Biochemist: The target is nitrite reductase [NAD(P)H] from Planctomycetota, possibly just one domain: MKDDDELCICFHVSRRKVVQYIRVEKPSRVSQLSQCFGAGTGCGWCRPYLKQLMQQERPESLELPNAEAYASRRIEYRQQHP

The starting minibinder is: MEELVRRFKNVVEEDPEMDRKIARVYIYYMVKEYLAQRKGISKDEVSEKEIQRLVEFFLKIFEELQ

The predicted pose of the binder on its target:
């Protein structure tokens, strides 16, 4: 996943914006990322990845799926969580 | 609506540090997405009046869980 790829697809929140929010605000809970343009408040697909980013010493270096794989798996997720 | 309420309660239970200010922000976005999806419209087209009505509803639920 590149910096400008959408991590929260529901609200079009990029990885860069989430990483910047984490580095500045240092949130302790995923729900606090709602203040980052609504990240994590929609379909729920991105919430496990948001948690992973928050646990990293260097969230910018966490390896995440590329944009196509990420979006494709989200579609499958939404079918199982309507 | 019952599914959305259940999902919101689970979020609150998983995040005991959530205060009223964070809850209001979370609910705003959650409700906005819900209404957009339910109506098949863009989030920018969702009525702010409808959003605020549901925000008040979910804030009461949040306060009862405290």
């Amino acid at each position: 996943m590149k910096d400008d790829d959408e991590l929260c697809i529901c609200f079009h929140v990029s990885r860069r914006k989430v990483v910047q929010y984490i580095r500045v605000e240092k949130p302790s809970r995923v729900s606090q990322l709602s203040q980052c343009f609504g990240a994590g408040t929609g379909c729920g697909w991105c919430r496990p990845y948001l948690k992973q980013l928050m646990q990293q010493e260097r969230p910018e270096s966490l390896e995440l799926p590329n944009a196509e794989a990420y979006a494709s798996r989200r579609i499958e997720y939404r079918q199982q969580h309507p | 609506m019952e599914e959305l309420v259940r999902r919101f309660k689970n979020v609150v239970e998983e995040d005991p540090e959530m205060d009223r200010k964070i809850a209001r922000v979370y609910i705003y976005y959650m409700v906005k997405e819900y209404l957009a999806q339910r109506k098949g419209i863009s989030k920018d087209e969702v009525s702010e009046k409808e959003i605020q009505r549901l925000v008040e509803f979910f804030l009461k639920i949040f306060e009862e869980l405290q």

Structural biologist: All structures and outcomes here are computed rather than measured, so real binding may differ.

Biochemist: Does Y29F favour binding or disfavour it?

Structural biologist: Neither, by prediction. Both rings, on the binder's second helix, lie against target Phe11, Phe37, Gly38 and Thr41, so the hydroxyl seems dispensable. The starting design remains the parent.

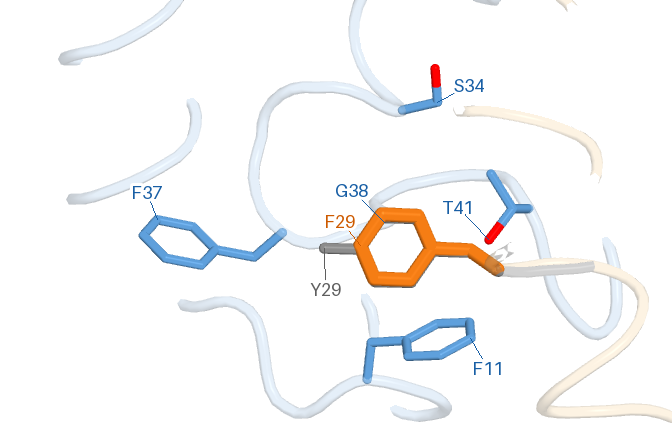
Y29F with target Phe11, Phe37, Gly38 and Thr41, showing the old side chain gray, the new orange and target residues blue. These views use one predicted model apiece and draw its polar contacts as dashes; a bond that most other predictions lack is treated as absent in the text.

Biochemist: Does the I22D, K43P mutant hold the target more tightly?

Structural biologist: Seemingly not; its predicted grip loosens. In the parent, helical Ile22 skims the target helix around Ser31, while loop residue Lys43 meets target Phe11 and hydrogen-bonds to the Cys10 backbone. The mutant cannot be placed reliably, leaving the cause unclear.

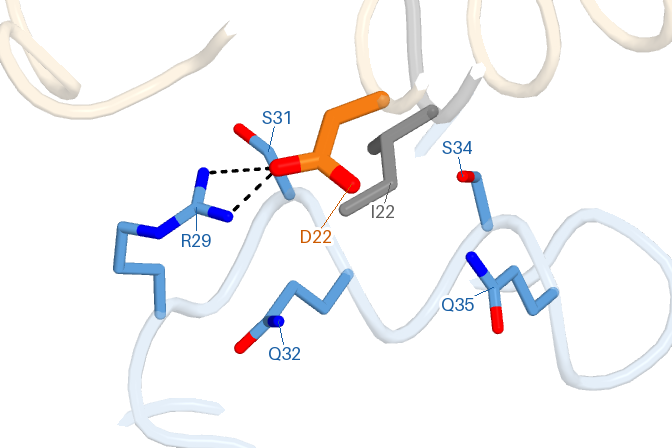
I22D with target Ser31, Gln32, Ser34 and Gln35.

Biochemist: How would I22T with V25T change engagement?

Structural biologist: It strengthens predicted engagement, and this becomes the parent. Binder Thr22 settles against target Ser31 and Gln32. A turn along, Thr25 keeps valine's contacts with target Ser34 and Gln35 and adds a hydrogen bond to Gln35. Small polar side chains may suit this polar helix, though neither edit is isolated.

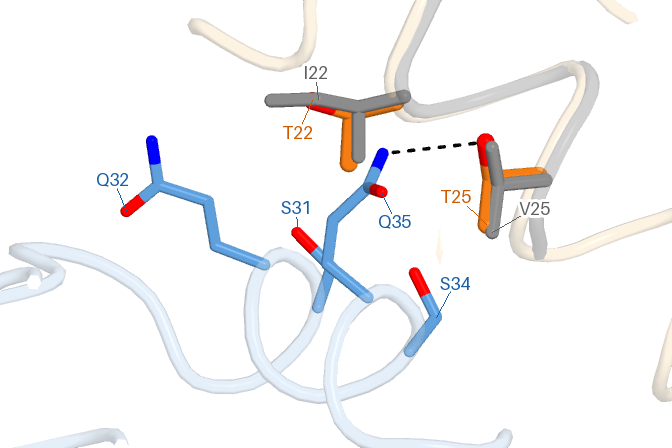
I22T and V25T with target Ser31, Gln32, Ser34 and Gln35.

Biochemist: Would the P16S, K43Y mutant bind less well than the parent?

Structural biologist: Yes, far less well in the prediction. Binder Tyr43 still meets target Phe11 but loses lysine's bond to Cys10, and Ser16, in the earlier loop, gives up proline's faint touch on target Arg29. Removing proline might loosen that loop, but either edit could be responsible.

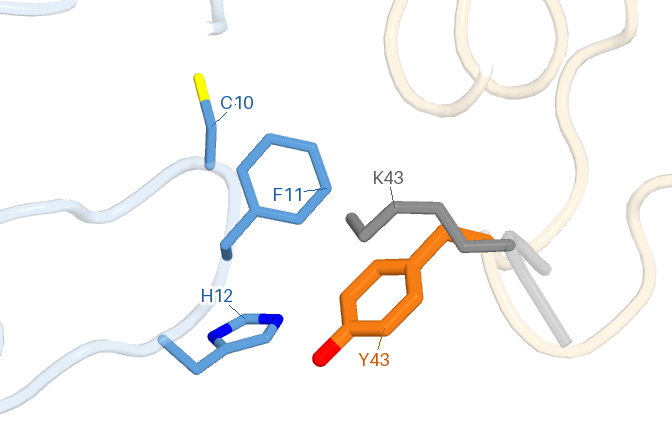
K43Y with target Cys10, Phe11 and His12.

Biochemist: Is E33F with Q37E favourable or unfavourable?

Structural biologist: Favourable, as modelled, and both carry forward. On the second helix, binder Phe33 keeps glutamate's contacts with target Cys10 and Phe11 and also reaches Gly42 and Cys43. Binder Glu37 forms a salt bridge with target Arg78, which glutamine only grazes in the parent. Covering uncharged loops and pairing charges may both help.

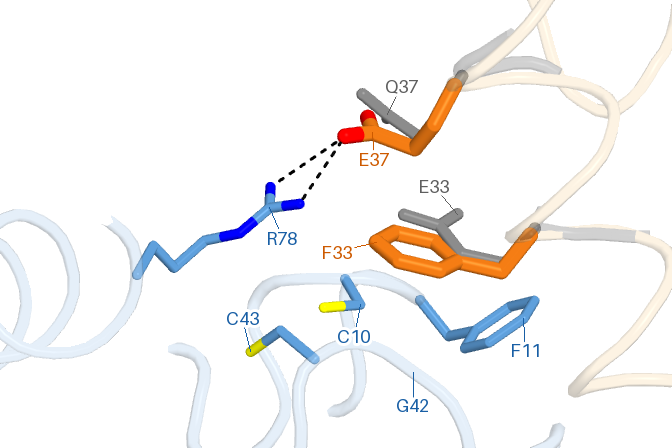
E33F and Q37E with target Cys10, Phe11, Gly42, Cys43 and Arg78.

Biochemist: Does Y26N favour binding or disfavour it?

Structural biologist: It favours predicted binding and joins the parent. Tyrosine reaches from the second helix to hydrogen-bond with target Arg47 and the Gly40 backbone. Asparagine instead bonds to target Ser34 and the Ser31 backbone, while binder Met30 takes over the contact with target Thr41. The shorter side chain probably fits the target helix more snugly.

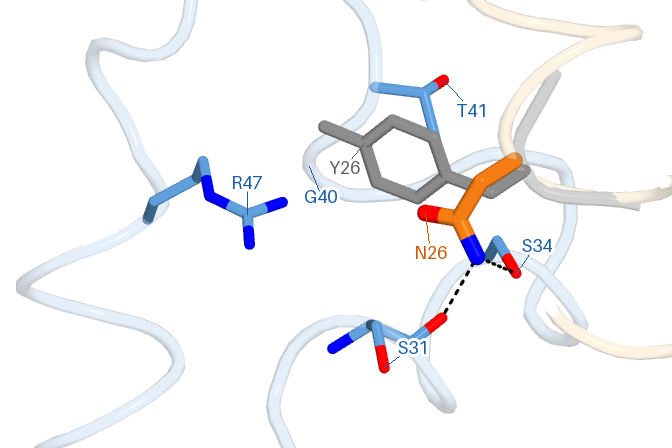
Y26N with target Ser31, Ser34, Gly40, Thr41 and Arg47.

Biochemist: Does the D19S, N26H, K43L mutant hold on more tightly?

Structural biologist: Seemingly not; its modelled grip loosens. Binder His26 trades asparagine's hydrogen bonds for contact with target Thr41, which binder Met30 loses. Binder Leu43 keeps target Phe11 without lysine's bond to Cys10, and loop position 19 has no stable partner either way. Lost hydrogen bonds may be the cost.

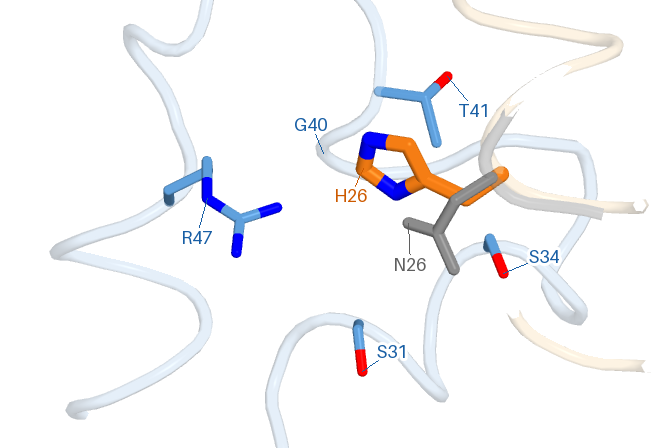
N26H with target Ser31, Ser34 and Thr41.

Biochemist: How would E3N, D19S and K43L together change engagement?

Structural biologist: They strengthen computed engagement, and all three are kept. Binder position 3, in the first helix, still only brushes target Pro82, Ser19 stays unengaged, and Leu43 rests on target Phe11 without the Cys10 bond. Leucine may suit that aromatic neighbour, but no new contact explains the gain. Since the previous mutant shares two of these edits, N26H looks like its liability.

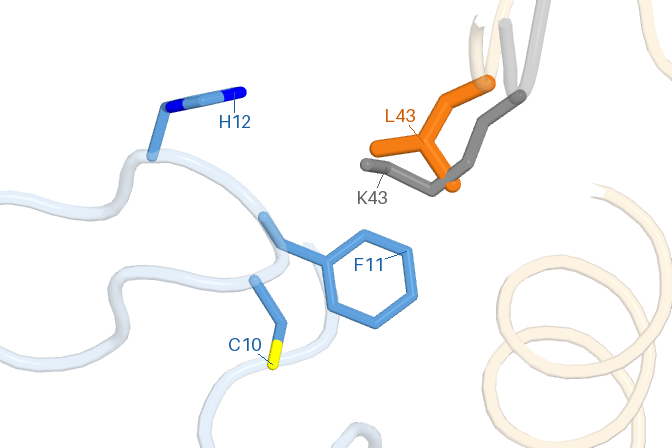
K43L with target Cys10, Phe11 and His12.

Biochemist: Would M30G bind less well than the parent?

Structural biologist: No, about as well by prediction, so the parent stays. Glycine nearly abandons methionine's contact with target Thr41, while binder Asn3 and Val11 gain contacts with target Pro82 and Arg47, respectively. Either methionine contributes little or these compensate.

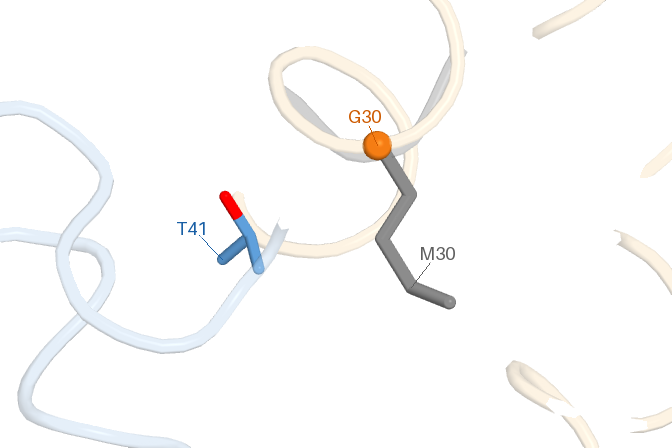
M30G with target Thr41.

Biochemist: Is T25I with N26Y favourable or unfavourable?

Structural biologist: Unfavourable, as computed. Binder Ile25 keeps threonine's packing but cannot hydrogen-bond to target Gln35. Binder Tyr26 regains its bonds to target Gly40 and Arg47 at the expense of those to Ser31 and Ser34. That fits the earlier preference for asparagine, though isoleucine may contribute.

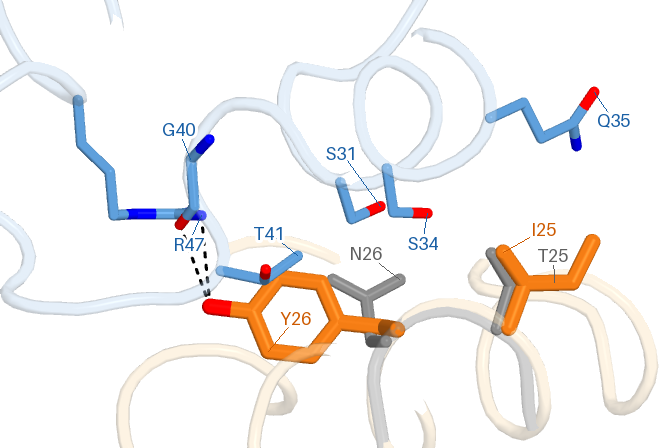
T25I and N26Y with target Ser31, Ser34, Gln35, Gly40 and Arg47.

Biochemist: Does M18R with L43I favour binding or disfavour it?

Structural biologist: The prediction disfavours it. Binder Ile43 still meets target Phe11, while loop residue Arg18 loses methionine's light touch on target Ser31. Binder Asp15 loses its hydrogen bond to that serine, and Glu14 its salt bridge to target Arg47. The damage seems indirect, and could stem from either edit.

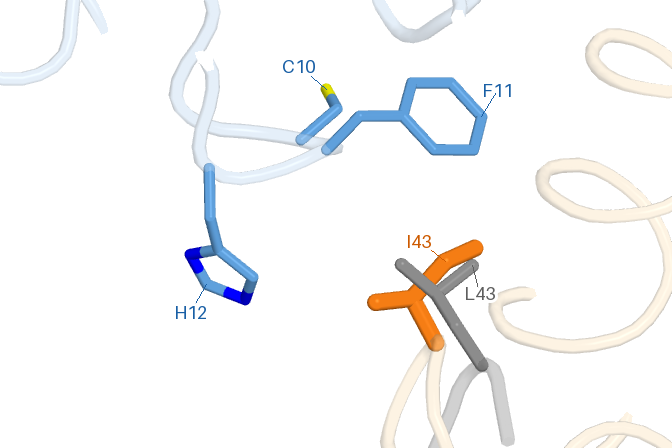
L43I with target Cys10, Phe11 and His12.

Biochemist: Does the N26Q, F33G mutant hold on more tightly?

Structural biologist: Seemingly not; its predicted grip loosens sharply. Binder Gln26, one carbon longer, touches target Thr41 instead of bonding to Ser31 and Ser34. Binder Gly33 keeps only a trace of the ring's contacts, at target Phe11, and may also destabilise its helix. Both losses plausibly matter.

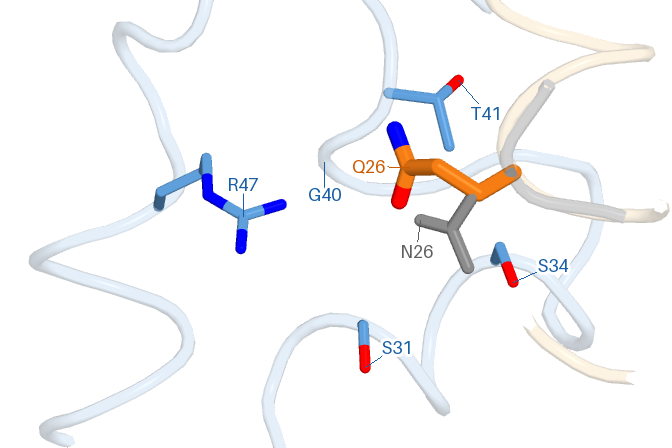
N26Q with target Ser31, Ser34 and Thr41.

Biochemist: How would E14I change engagement?

Structural biologist: It greatly weakens modelled engagement. Isoleucine, on the first helix, lies against target Arg47 but cannot replace glutamate's salt bridge, and binder Asn26 and Met30 lose packing too. As a lone edit, it suggests that negative charge here anchors the interface.

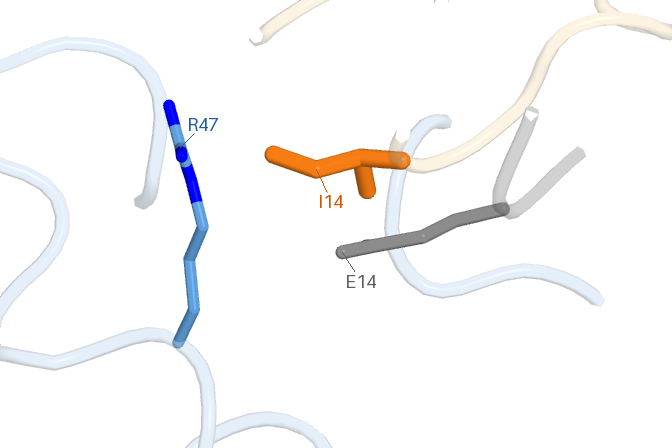
E14I with target Arg47.

Biochemist: Would the E13K, K32L, F33G mutant bind less well than the parent?

Structural biologist: Yes, it is expected to. Binder position 13 stays unengaged, and Leu32 gains a contact with target Phe11 that lysine lacks. That apparently cannot make up for removing the neighbouring ring from target Cys10, Phe11, Gly42 and Cys43.

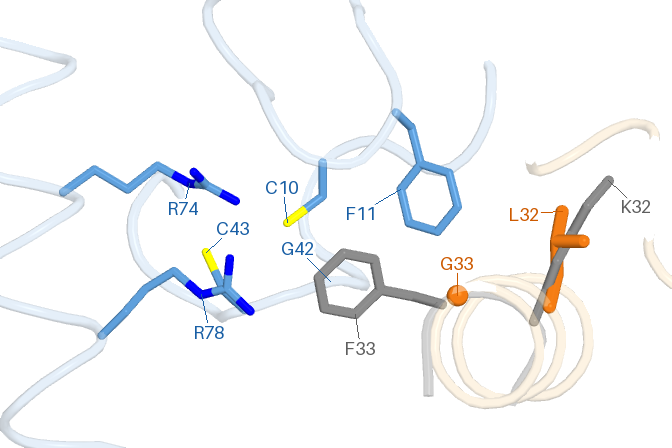
K32L and F33G with target Cys10, Phe11, Gly42 and Cys43.

Biochemist: Is R7K with T25L favourable or unfavourable?

Structural biologist: Neither; the prediction looks neutral, and the parent stays. Binder Lys7, on the first helix, loses arginine's hydrogen bond to the target Gly42 backbone. Binder Leu25 still covers target Ser34 and Gln35, without threonine's hydrogen bond. Neither bond seems essential.

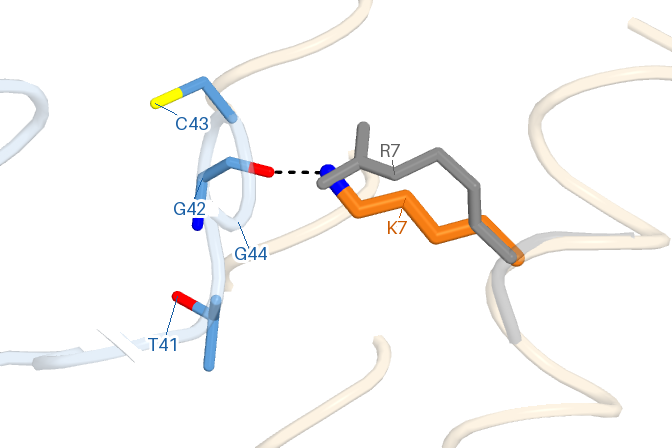
R7K with target Gly42 and Cys43.

Biochemist: Does D15H with M30N favour binding or disfavour it?

Structural biologist: It strongly disfavours predicted binding. The parent's loop residue Asp15 pairs with target Arg29 and hydrogen-bonds to Ser31, while its Met30 touches target Thr41. The mutant has no trustworthy placement, but the tolerance for M30G makes losing aspartate the likelier cause.

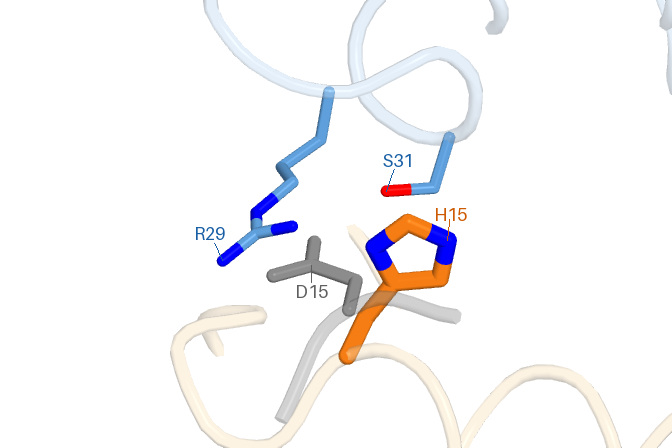
D15H, laid onto the parent's pose, with target Arg29 and Ser31.

Biochemist: Does the D15A, E37R mutant hold on more tightly?

Structural biologist: Seemingly not; its computed grip is far looser. The salt bridges to target Arg29 and Arg78 both vanish, the binder shifts, and its Thr22 leaves target Ser31 and Gln32. Alanine offers no charge, and the new arginine may repel target Arg78.

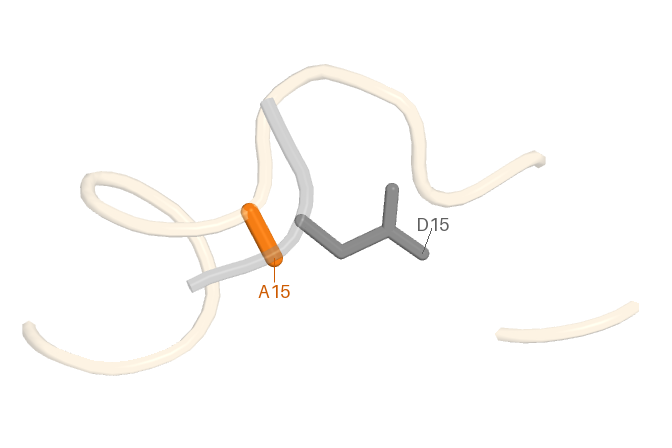
D15A, with the parent laid onto the new pose and no target residue near enough to draw.

Biochemist: How would V11A change engagement?

Structural biologist: It weakens predicted engagement. Valine, on the first helix, only grazes target Ser31 and Arg47; alanine makes no lasting contact, and binder Met30 leaves target Thr41. These small changes explain little, though valine may help support the binder's helices.

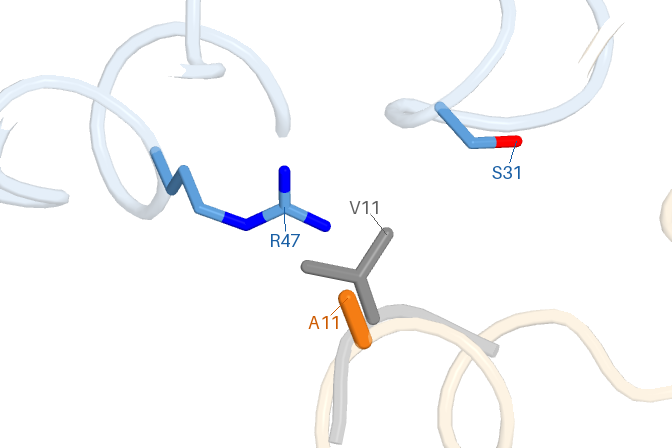
V11A with target Ser31 and Arg47.

Biochemist: Would the N3M, T22H mutant bind less well than the parent?

Structural biologist: Yes, far less well, as modelled. Binder His22 meets target Gln35 instead of Ser31 and Gln32, and binder Met3 loses a marginal touch on target Pro82. Histidine may be too bulky for threonine's niche, though the edits are not separated.

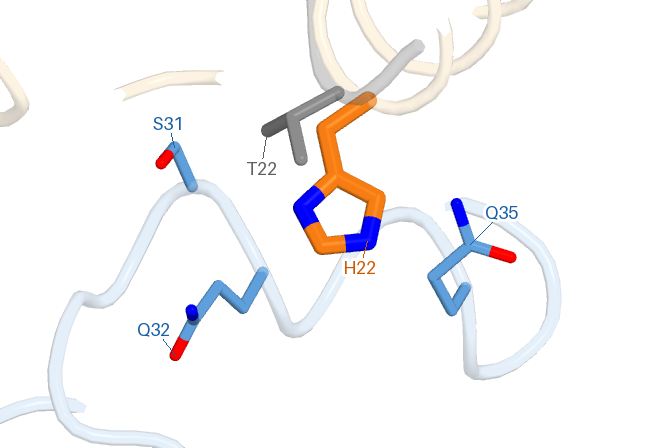
T22H with target Ser31, Gln32 and Gln35.

Biochemist: Which design comes out best?

Structural biologist: The parent carrying E3N, D19S, I22T, V25T, Y26N, E33F, Q37E and K43L, which is predicted to bind far better than the start, with a confidently modelled interface: MENLVRRFKNVVEEDPEMSRKTARTNIYYMVKFYLAERKGISLDEVSEKEIQRLVEFFLKIFEELQ

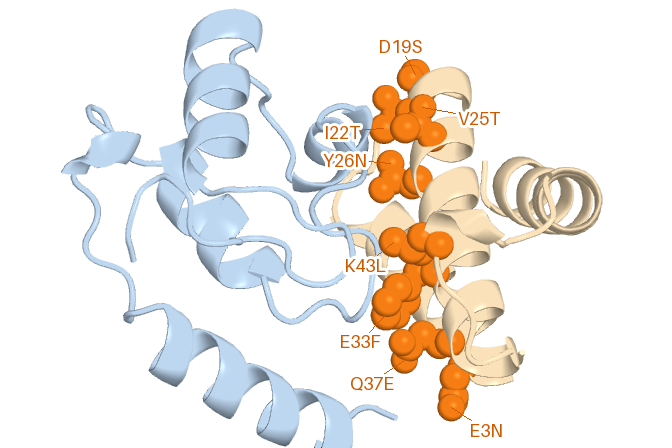
The final complex, with the target pale blue, the binder pale orange and side chains that differ from the start as orange spheres.

Biochemist: What does this target want from a binder?

Structural biologist: The predictions favour acidic side chains at binder positions 14, 15 and 37, facing target Arg47, Arg29 and Arg78, respectively; only Glu14 is tested alone. Against the target's polar helix, they favour compact polar residues, most clearly binder Asn26 and probably Thr22. Around target Phe11, they favour an aromatic ring at binder position 29, phenylalanine at 33 and probably leucine at 43. Binder Val11 is worth keeping, while positions 7, 25 and 30 tolerate some change.

They argue against removing those acids, putting larger side chains at binder positions 22 or 26, or stripping the ring from 33. Much of this rests on combined edits, so the preferences of each patch are firmer than the credit due to any one residue.